Our target was an XRE family transcriptional regulator from Bacteroidales, or possibly one domain of it. The site was a largely helical surface, where a small hydrophobic patch lay among lysines, serines and an arginine.

Here is the target sequence: MEKEMINRLKIVLAEEQKSSKWLAEQLGKDRATVSKWVTNTMQPDARNLLRIAEALNIDAGRLLNQKHLNNERNRYYSTDKVR

And here is the 94-residue minibinder we started from: SDELIKELEKKLIGIFGKDATEELVRDAEESEDPFKMFVNLLRVYVDEQVEKGGMSDEDFDRLINALKEVAAKASGDNKAAVESLIDFVKELRQ

A model of the two together, with the target as the first chain:
Amino acid sequence: MEKEMINRLKIVLAEEQKSSKWLAEQLGKDRATVSKWVTNTMQPDARNLLRIAEALNIDAGRLLNQKHLNNERNRYYSTDKVR
Amino acid sequence: SDELIKELEKKLIGIFGKDATEELVRDAEESEDPFKMFVNLLRVYVDEQVEKGGMSDEDFDRLINALKEVAAKASGDNKAAVESLIDFVKELRQ
């Protein structure tokens, strides 16, 4: 089974050919904090998600794993039928 | 190429262990260009290992040699990507 992540920062950094070190320098953040985000042991708050998206010049939505949320939403809506 | 990923995977298991290496491969194989993504994910991963002090001189030597062997078999954009990673790893080592 695939491991589910809350944030996609690891994937996005790879897609943009950047590193955790680079991102920490761009944000002026502790390297340890960015590493925790990348490994999904801690989540960036909304302000930091926006700062990450700005530094990478991407849409902030790319930083969140929406597949899990969409699957849960579709499951609930599929079972809640309106007469 | 699938063959280059598998060759690099074999070498990386000896350096980073089976679980971490297989996760890199699984994540890479979800991409439209699995080899390029594997190289880019490895860049992120090695940066993380160096930050937490998990890379010995021997680990660096093994990694650089593994990447050089794969680069020798790669061509075009794949070769360029691996060579860029080698340069990055050497920079991290300093």
């Amino acid at each position: 089974m695939e491991k589910e992540m809350i944030n996609r920062l690891k994937i996005v950094l790879a897609e943009e050919q950047k590193s955790s070190k680079w991102l920490a320098e761009q944000l002026g953040k502790d390297r340890a904090t960015v590493s925790k985000w990348v490994t999904n042991t801690m989540q960036p708050d909304a302000r930091n998600l926006l700062r990450i998206a700005e530094a990478l010049n991407i849409d902030a939505g790319r930083l969140l794993n929406q597949k899990h949320l969409n699957n849960e939403r579709n499951r609930y809506y599929s079972t809640d039928k309106v007469r | 190429s699938d063959e280059l990923i598998k060759e690099l995977e074999k070498k990386l298991i000896g350096i980073f262990g089976k679980d971490a290496t297989e996760e890199l491969v699984r994540d890479a194989e979800e991409s439209e260009d699995p080899f390029k993504m594997f190289v880019n994910l490895l860049r992120v991963y090695v940066d993380e290992q160096v930050e937490k002090g998990g890379m010995s001189d021997e680990d660096f030597d093994r990694l650089i040699n593994a990447l050089k062997e794969v680069a020798a078999k790669a061509s075009g954009d794949n070769k360029a990507a691996v060579e860029s990673l080698i340069d990055f790893v050497k920079e991290l080592r300093q």

All structures and binding effects were computed with a model, and none was measured.

In the starting complex, the binder's helix 3 laid M37, L41 and V44 over the patch around target A14, while binder N40 hydrogen-bonded to that alanine's backbone. Farther along, binder D47, E48 and E51 formed salt bridges with target R31. From helix 2, binder E23 and D27 paired with target K10.

## Candidate 1: M37L+V70I

M37L+V70I, when placed in the starting design, shifted predicted binding favorably. The methionine had touched target I11, A14 and E15. The shorter, branched leucine kept A14 and E15, and binder L41 took over I11. Binder D47 lost its contacts with target S19, S20 and K21, and position 70, in helix 4, made no lasting contact either way. These changes did not clearly explain the gain, and neither mutation could be credited alone. Both were carried forward into the baseline, our best design so far.

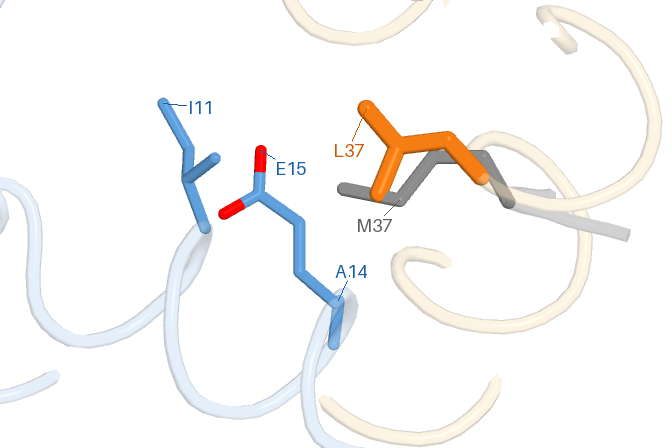
M37L beside target I11, A14 and E15, with the old side chain gray, the new one orange and target residues blue. Only one of the repeated predictions is pictured each time, with dashes for its possible hydrogen bonds; the text follows the consensus of the predictions, so the two can differ.

## Candidate 2: R26W+E48V

When introduced into the baseline, R26W+E48V severely impaired predicted binding. The binder could no longer be placed reliably on the target. Its R26 had made no steady contact, but E48 had hydrogen-bonded to target S20 and S35 and paired with R31. Valine could do none of that, which suggested a cause, though the tryptophan may have contributed.

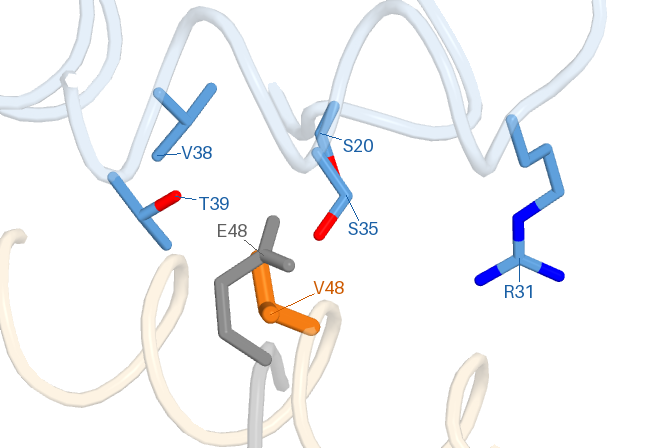
E48V with target S20, R31, S35, V38 and T39.

## Candidate 3: N40F+V44W

Next came mutant N40F+V44W; its computed binding was diminished. Both rings found contacts around target A14, with F40 reaching E15 and Q17, and W44 reaching K10 and V38. But the hydrogen bond to the A14 backbone disappeared, and binder D47 and E48 lost their salt bridges to target R31. The combined bulk may have shifted helix 3 away from its polar partners.

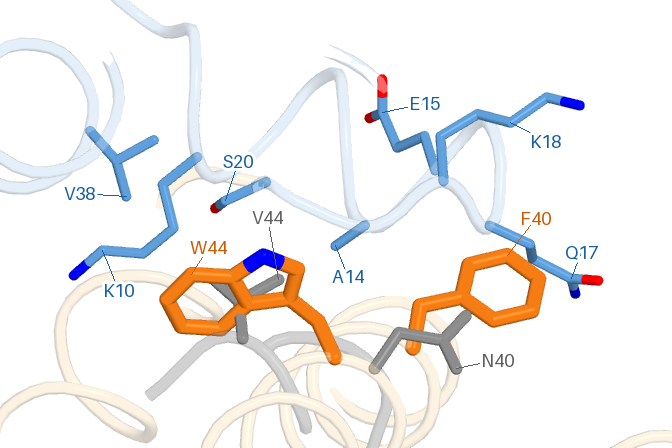
N40F+V44W among target residues including K10, A14, E15, Q17 and V38.

## Candidate 4: E51F

Against the baseline, the E51F variant won on predicted affinity. This helix 3 position gave up its salt bridge to target R31, but the ring still lay against that arginine and also reached A32 and S35. With binder D47 and E48 already supplying negative charge, a broad packing surface was probably worth more than another carboxylate. E51F joined the baseline.

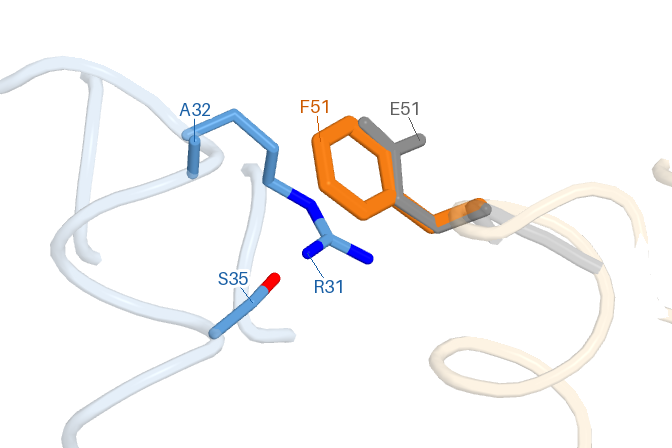
E51F beside target R31, A32 and S35.

## Candidate 5: E30K+N40D

Predicted binding with E30K+N40D roughly held. Reversing the charge at binder position 30 removed a salt bridge to target K67. D40 stayed against target A14 and exchanged the backbone hydrogen bond for one to Q17. Neither original bond looked essential, and the baseline stayed as it was.

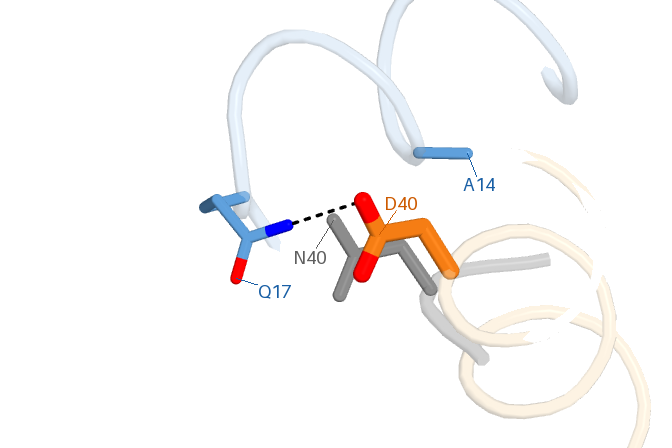
N40D beside target A14 and Q17.

## Candidate 6: E48D

E48D, when placed in the baseline, shifted modelled binding unfavorably. Aspartate kept the hydrogen bond to target S35 but lost S20, R31 and V38, and binder F51 also slipped off S35. The charge was the same and the side chain just one methylene shorter, so reach appeared to matter here.

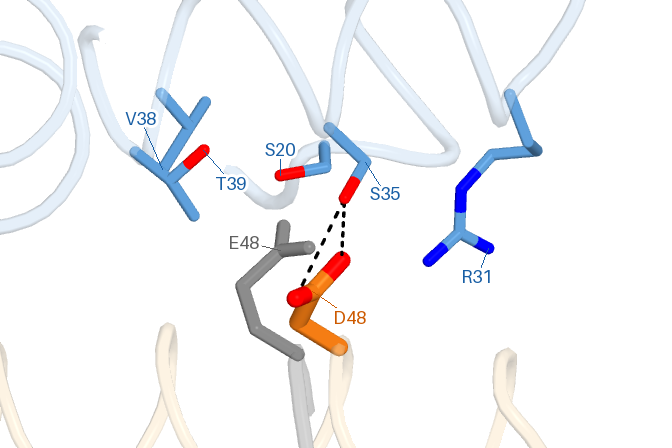
E48D with target S20, R31, S35, V38 and T39.

## Candidate 7: E48D+F51D

Introduced together, E48D+F51D greatly impaired predicted binding. D51 formed salt bridges with target K21 and R31, but D48 had no stable partner and binder D47 lost its own bridge to R31. This candidate fared worse than E48D alone, suggesting that new charge pairs could not make up for the missing ring.

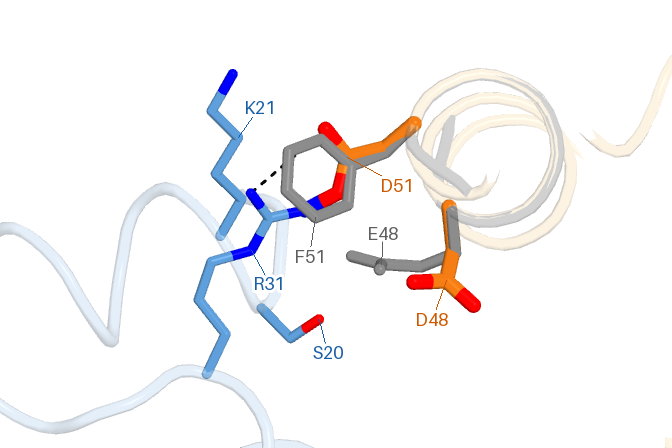
E48D+F51D near target S20, K21 and R31, with the old binder laid onto the new pose.

## Candidate 8: F51Q

Then came mutant F51Q; its predicted binding was sharply diminished. No dependable bound arrangement emerged. This single mutation pointed to the value of phenylalanine's packing against target R31, A32 and S35. Glutamine also lacked the charge with which the original glutamate had engaged R31, so it plausibly offered the advantages of neither.

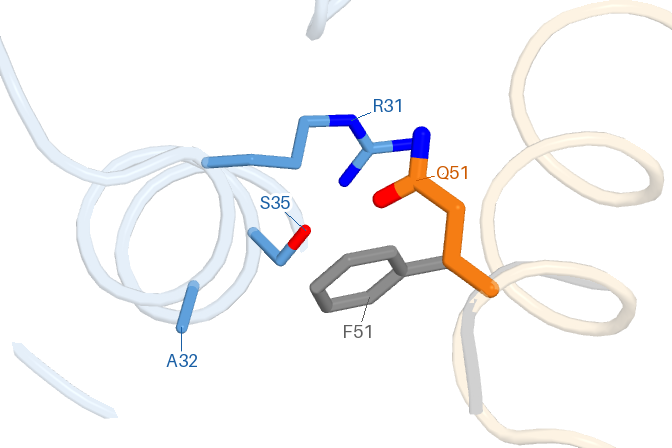
F51Q laid onto the earlier design's pose, beside target R31, A32 and S35.

## Candidate 9: L37K+E48Q

Against the baseline, the L37K+E48Q variant lost heavily on predicted affinity. Its placement was too uncertain for us to read contacts. Lysine put a charge where leucine had covered target A14 and E15, while glutamine removed the charge facing target R31. Either could have hurt, and the pair did not separate them.

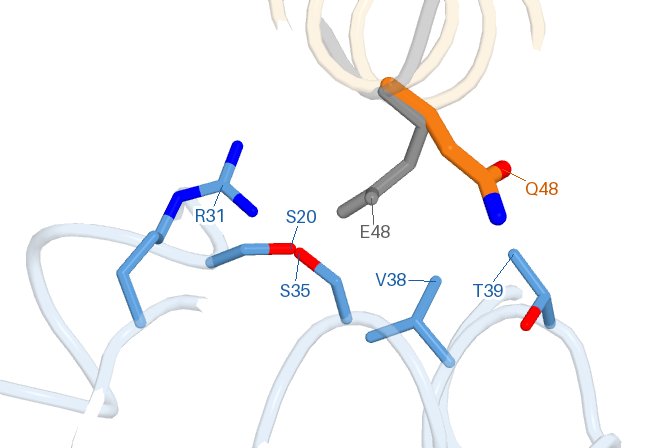
E48Q laid onto the earlier design's pose, with target S20, R31, S35, V38 and T39.

## Candidate 10: D27V+F51Y

Computed binding with D27V+F51Y worsened greatly. Yet tyrosine kept the ring's contacts and added a hydrogen bond to the backbone of target A32, and binder D47 gained hydrogen bonds too. On helix 2, V27 still touched target I11 but could not pair with K10. Binder L41 also lost target I11, and binder E30 lost target K67. The missing K10 salt bridge was a plausible cause, although a cost from the tyrosine hydroxyl could not be excluded.

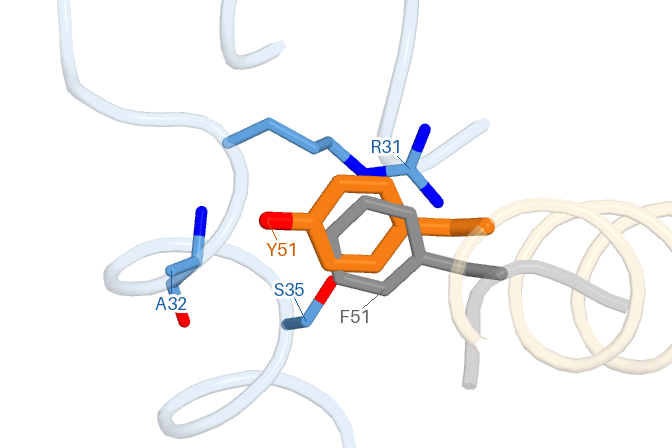
F51Y beside target R31, A32 and S35.

## Candidate 11: N40G+K52A

N40G+K52A, when placed in the baseline, shifted predicted binding favorably. Glycine only grazed target A14 and Q17, but its neighbors on helix 3 engaged: the backbone of binder K36 hydrogen-bonded to target Q17, and binder R43 to the Q17 backbone. Binder L41 moved from target I11 to K10, while contacts with target V38 and K67 dropped away. Removing the asparagine side chain may have let the helix settle nearer the target loop. Position 52 had no steady contact before or after, but its share remained unknown. Both mutations entered the baseline.

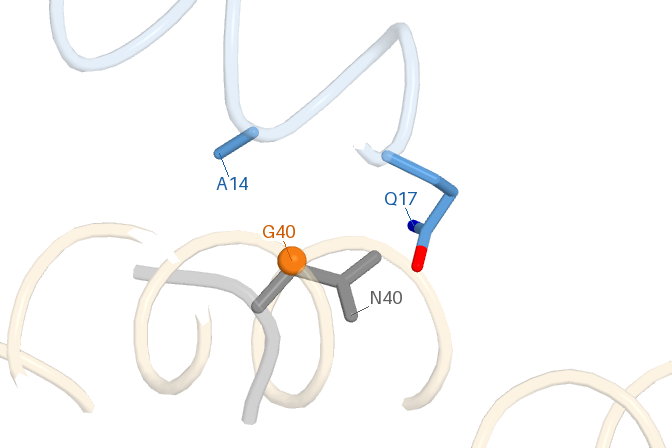
N40G beside target A14 and Q17.

## Candidate 12: D27E+L37M

When introduced into this binder, D27E+L37M had essentially no effect on predicted binding. E27 kept the salt bridge to target K10, though binder E23 lost its own. Position 27 let go of target I11 as M37 picked it up. These conservative changes seemed to redistribute contacts, and they were not kept.

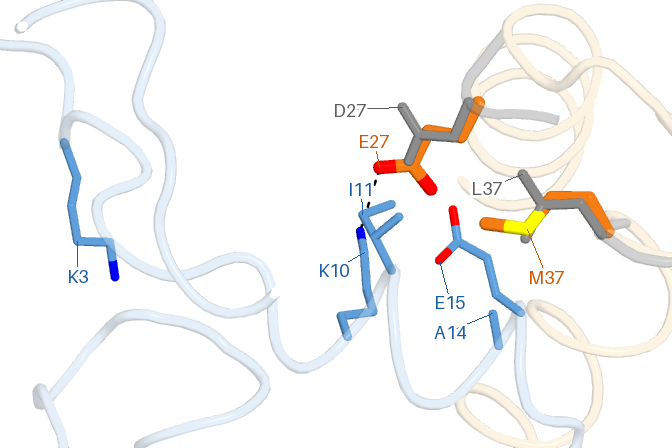
D27E+L37M with target K3, K10, I11, A14 and E15.

## Candidate 13: E48Y

For mutant E48Y, modelled binding was greatly diminished. Tyrosine rested against target S35 and T39, but the hydrogen bonds to S20 and S35 and the salt bridge to R31 were gone. An aromatic ring had paid off one helical turn away, at binder position 51. Here, packing apparently could not replace a polar network.

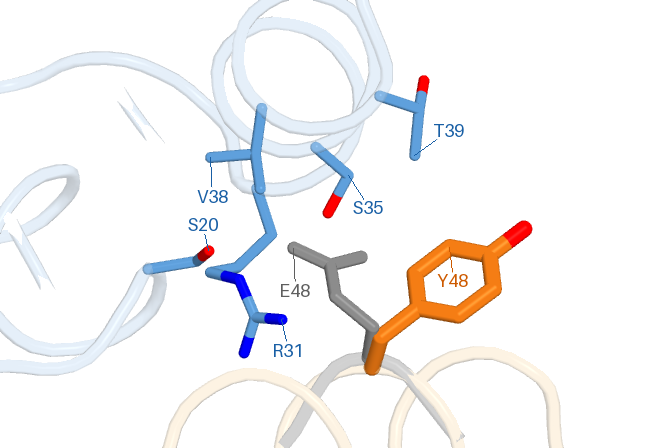
E48Y with target S20, R31, S35, V38 and T39.

## Candidate 14: G40Y+F51I

Against the baseline, the G40Y+F51I variant lost by a wide margin on predicted affinity. The model found no convincing way to seat it. Tyrosine may have crowded target A14 and Q17, and branched isoleucine may have been a poor substitute for a flat ring against target R31. We could not apportion the loss.

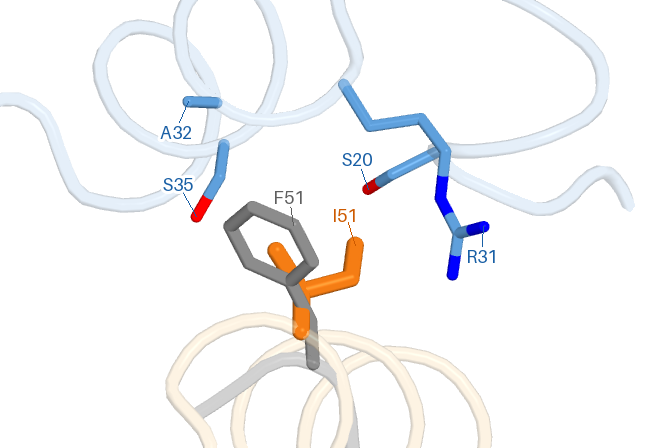
F51I beside target S20, R31, A32 and S35.

## Candidate 15: E23D+D27E

Predicted binding with E23D+D27E held about level. The shorter D23 no longer reached target K10, while E27 maintained its salt bridge to that lysine and lost its packing against I11. As in candidate 12, an acid at binder position 27 seemed enough to satisfy K10. The baseline was unchanged.

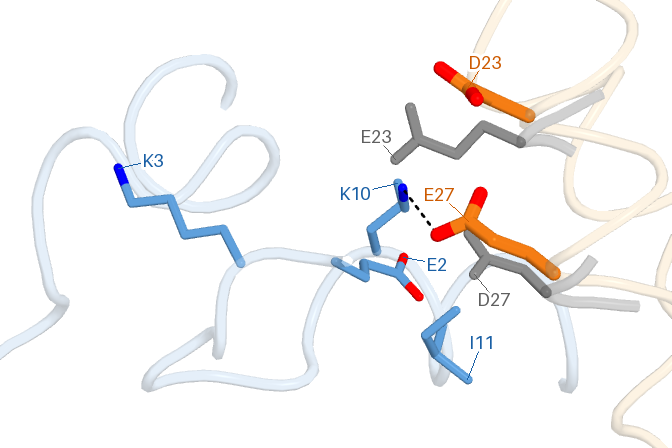
E23D+D27E with target E2, K3, K10 and I11.

## Candidate 16: D33R

D33R, when placed in the baseline, left computed binding about where it was. This binder loop position made no persistent target contact with either side chain, which probably explained why even a charge reversal mattered so little. It was not carried forward.

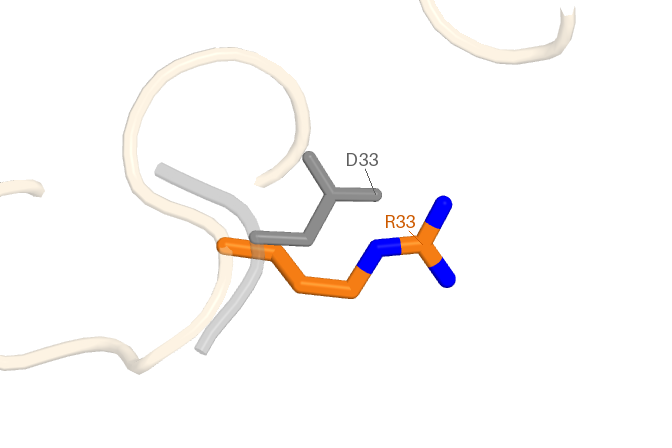
D33R, with no target residue close enough to be drawn.

## What the predictions favored

The best design was candidate 11, carrying M37L+N40G+E51F+K52A+V70I. Its predicted binding was far better than that of the starting design, and its interface was modelled with confidence.

Here is its sequence: SDELIKELEKKLIGIFGKDATEELVRDAEESEDPFKLFVGLLRVYVDEQVFAGGMSDEDFDRLINALKEIAAKASGDNKAAVESLIDFVKELRQ

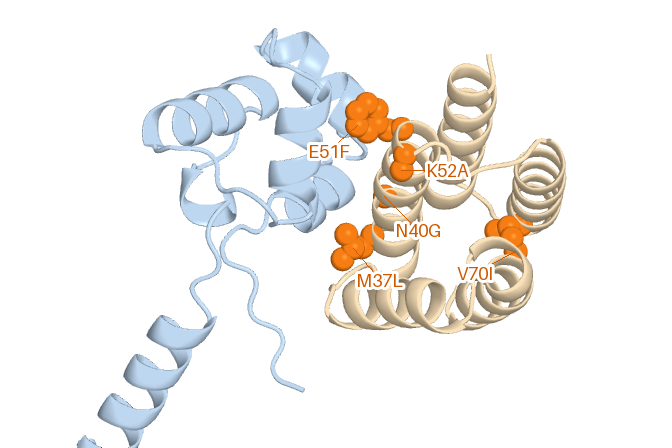
The whole final complex, with the target pale blue, the binder pale orange and side chains that differ from the start as orange spheres.

So what did this target want? Above all, the predictions favored two neighboring side chains on binder helix 3. One was glutamate at 48, with the length and charge to join target S20, S35 and R31. The other was phenylalanine at 51, lying across target R31, A32 and S35. Binder D47 supported them with another salt bridge to R31, although it was never varied.

Around target A14, the predictions favored medium-sized hydrophobic side chains on the binder: leucine or methionine at 37, alongside L41 and V44. The best design had glycine at 40, with binder K36 and R43 bonding to target Q17. On helix 2, either aspartate or glutamate at 27 served target K10, while binder positions 23, 30 and 33 appeared more forgiving.

The clearest things to avoid were a shorter acid or an aromatic ring at binder position 48, and glutamine or aspartate at 51. Bulky rings at 40 and 44, lysine at 37, valine at 27, valine or glutamine at 48, and tyrosine or isoleucine at 51 also accompanied predicted losses, but only in paired mutations, so the case against each of them was less certain.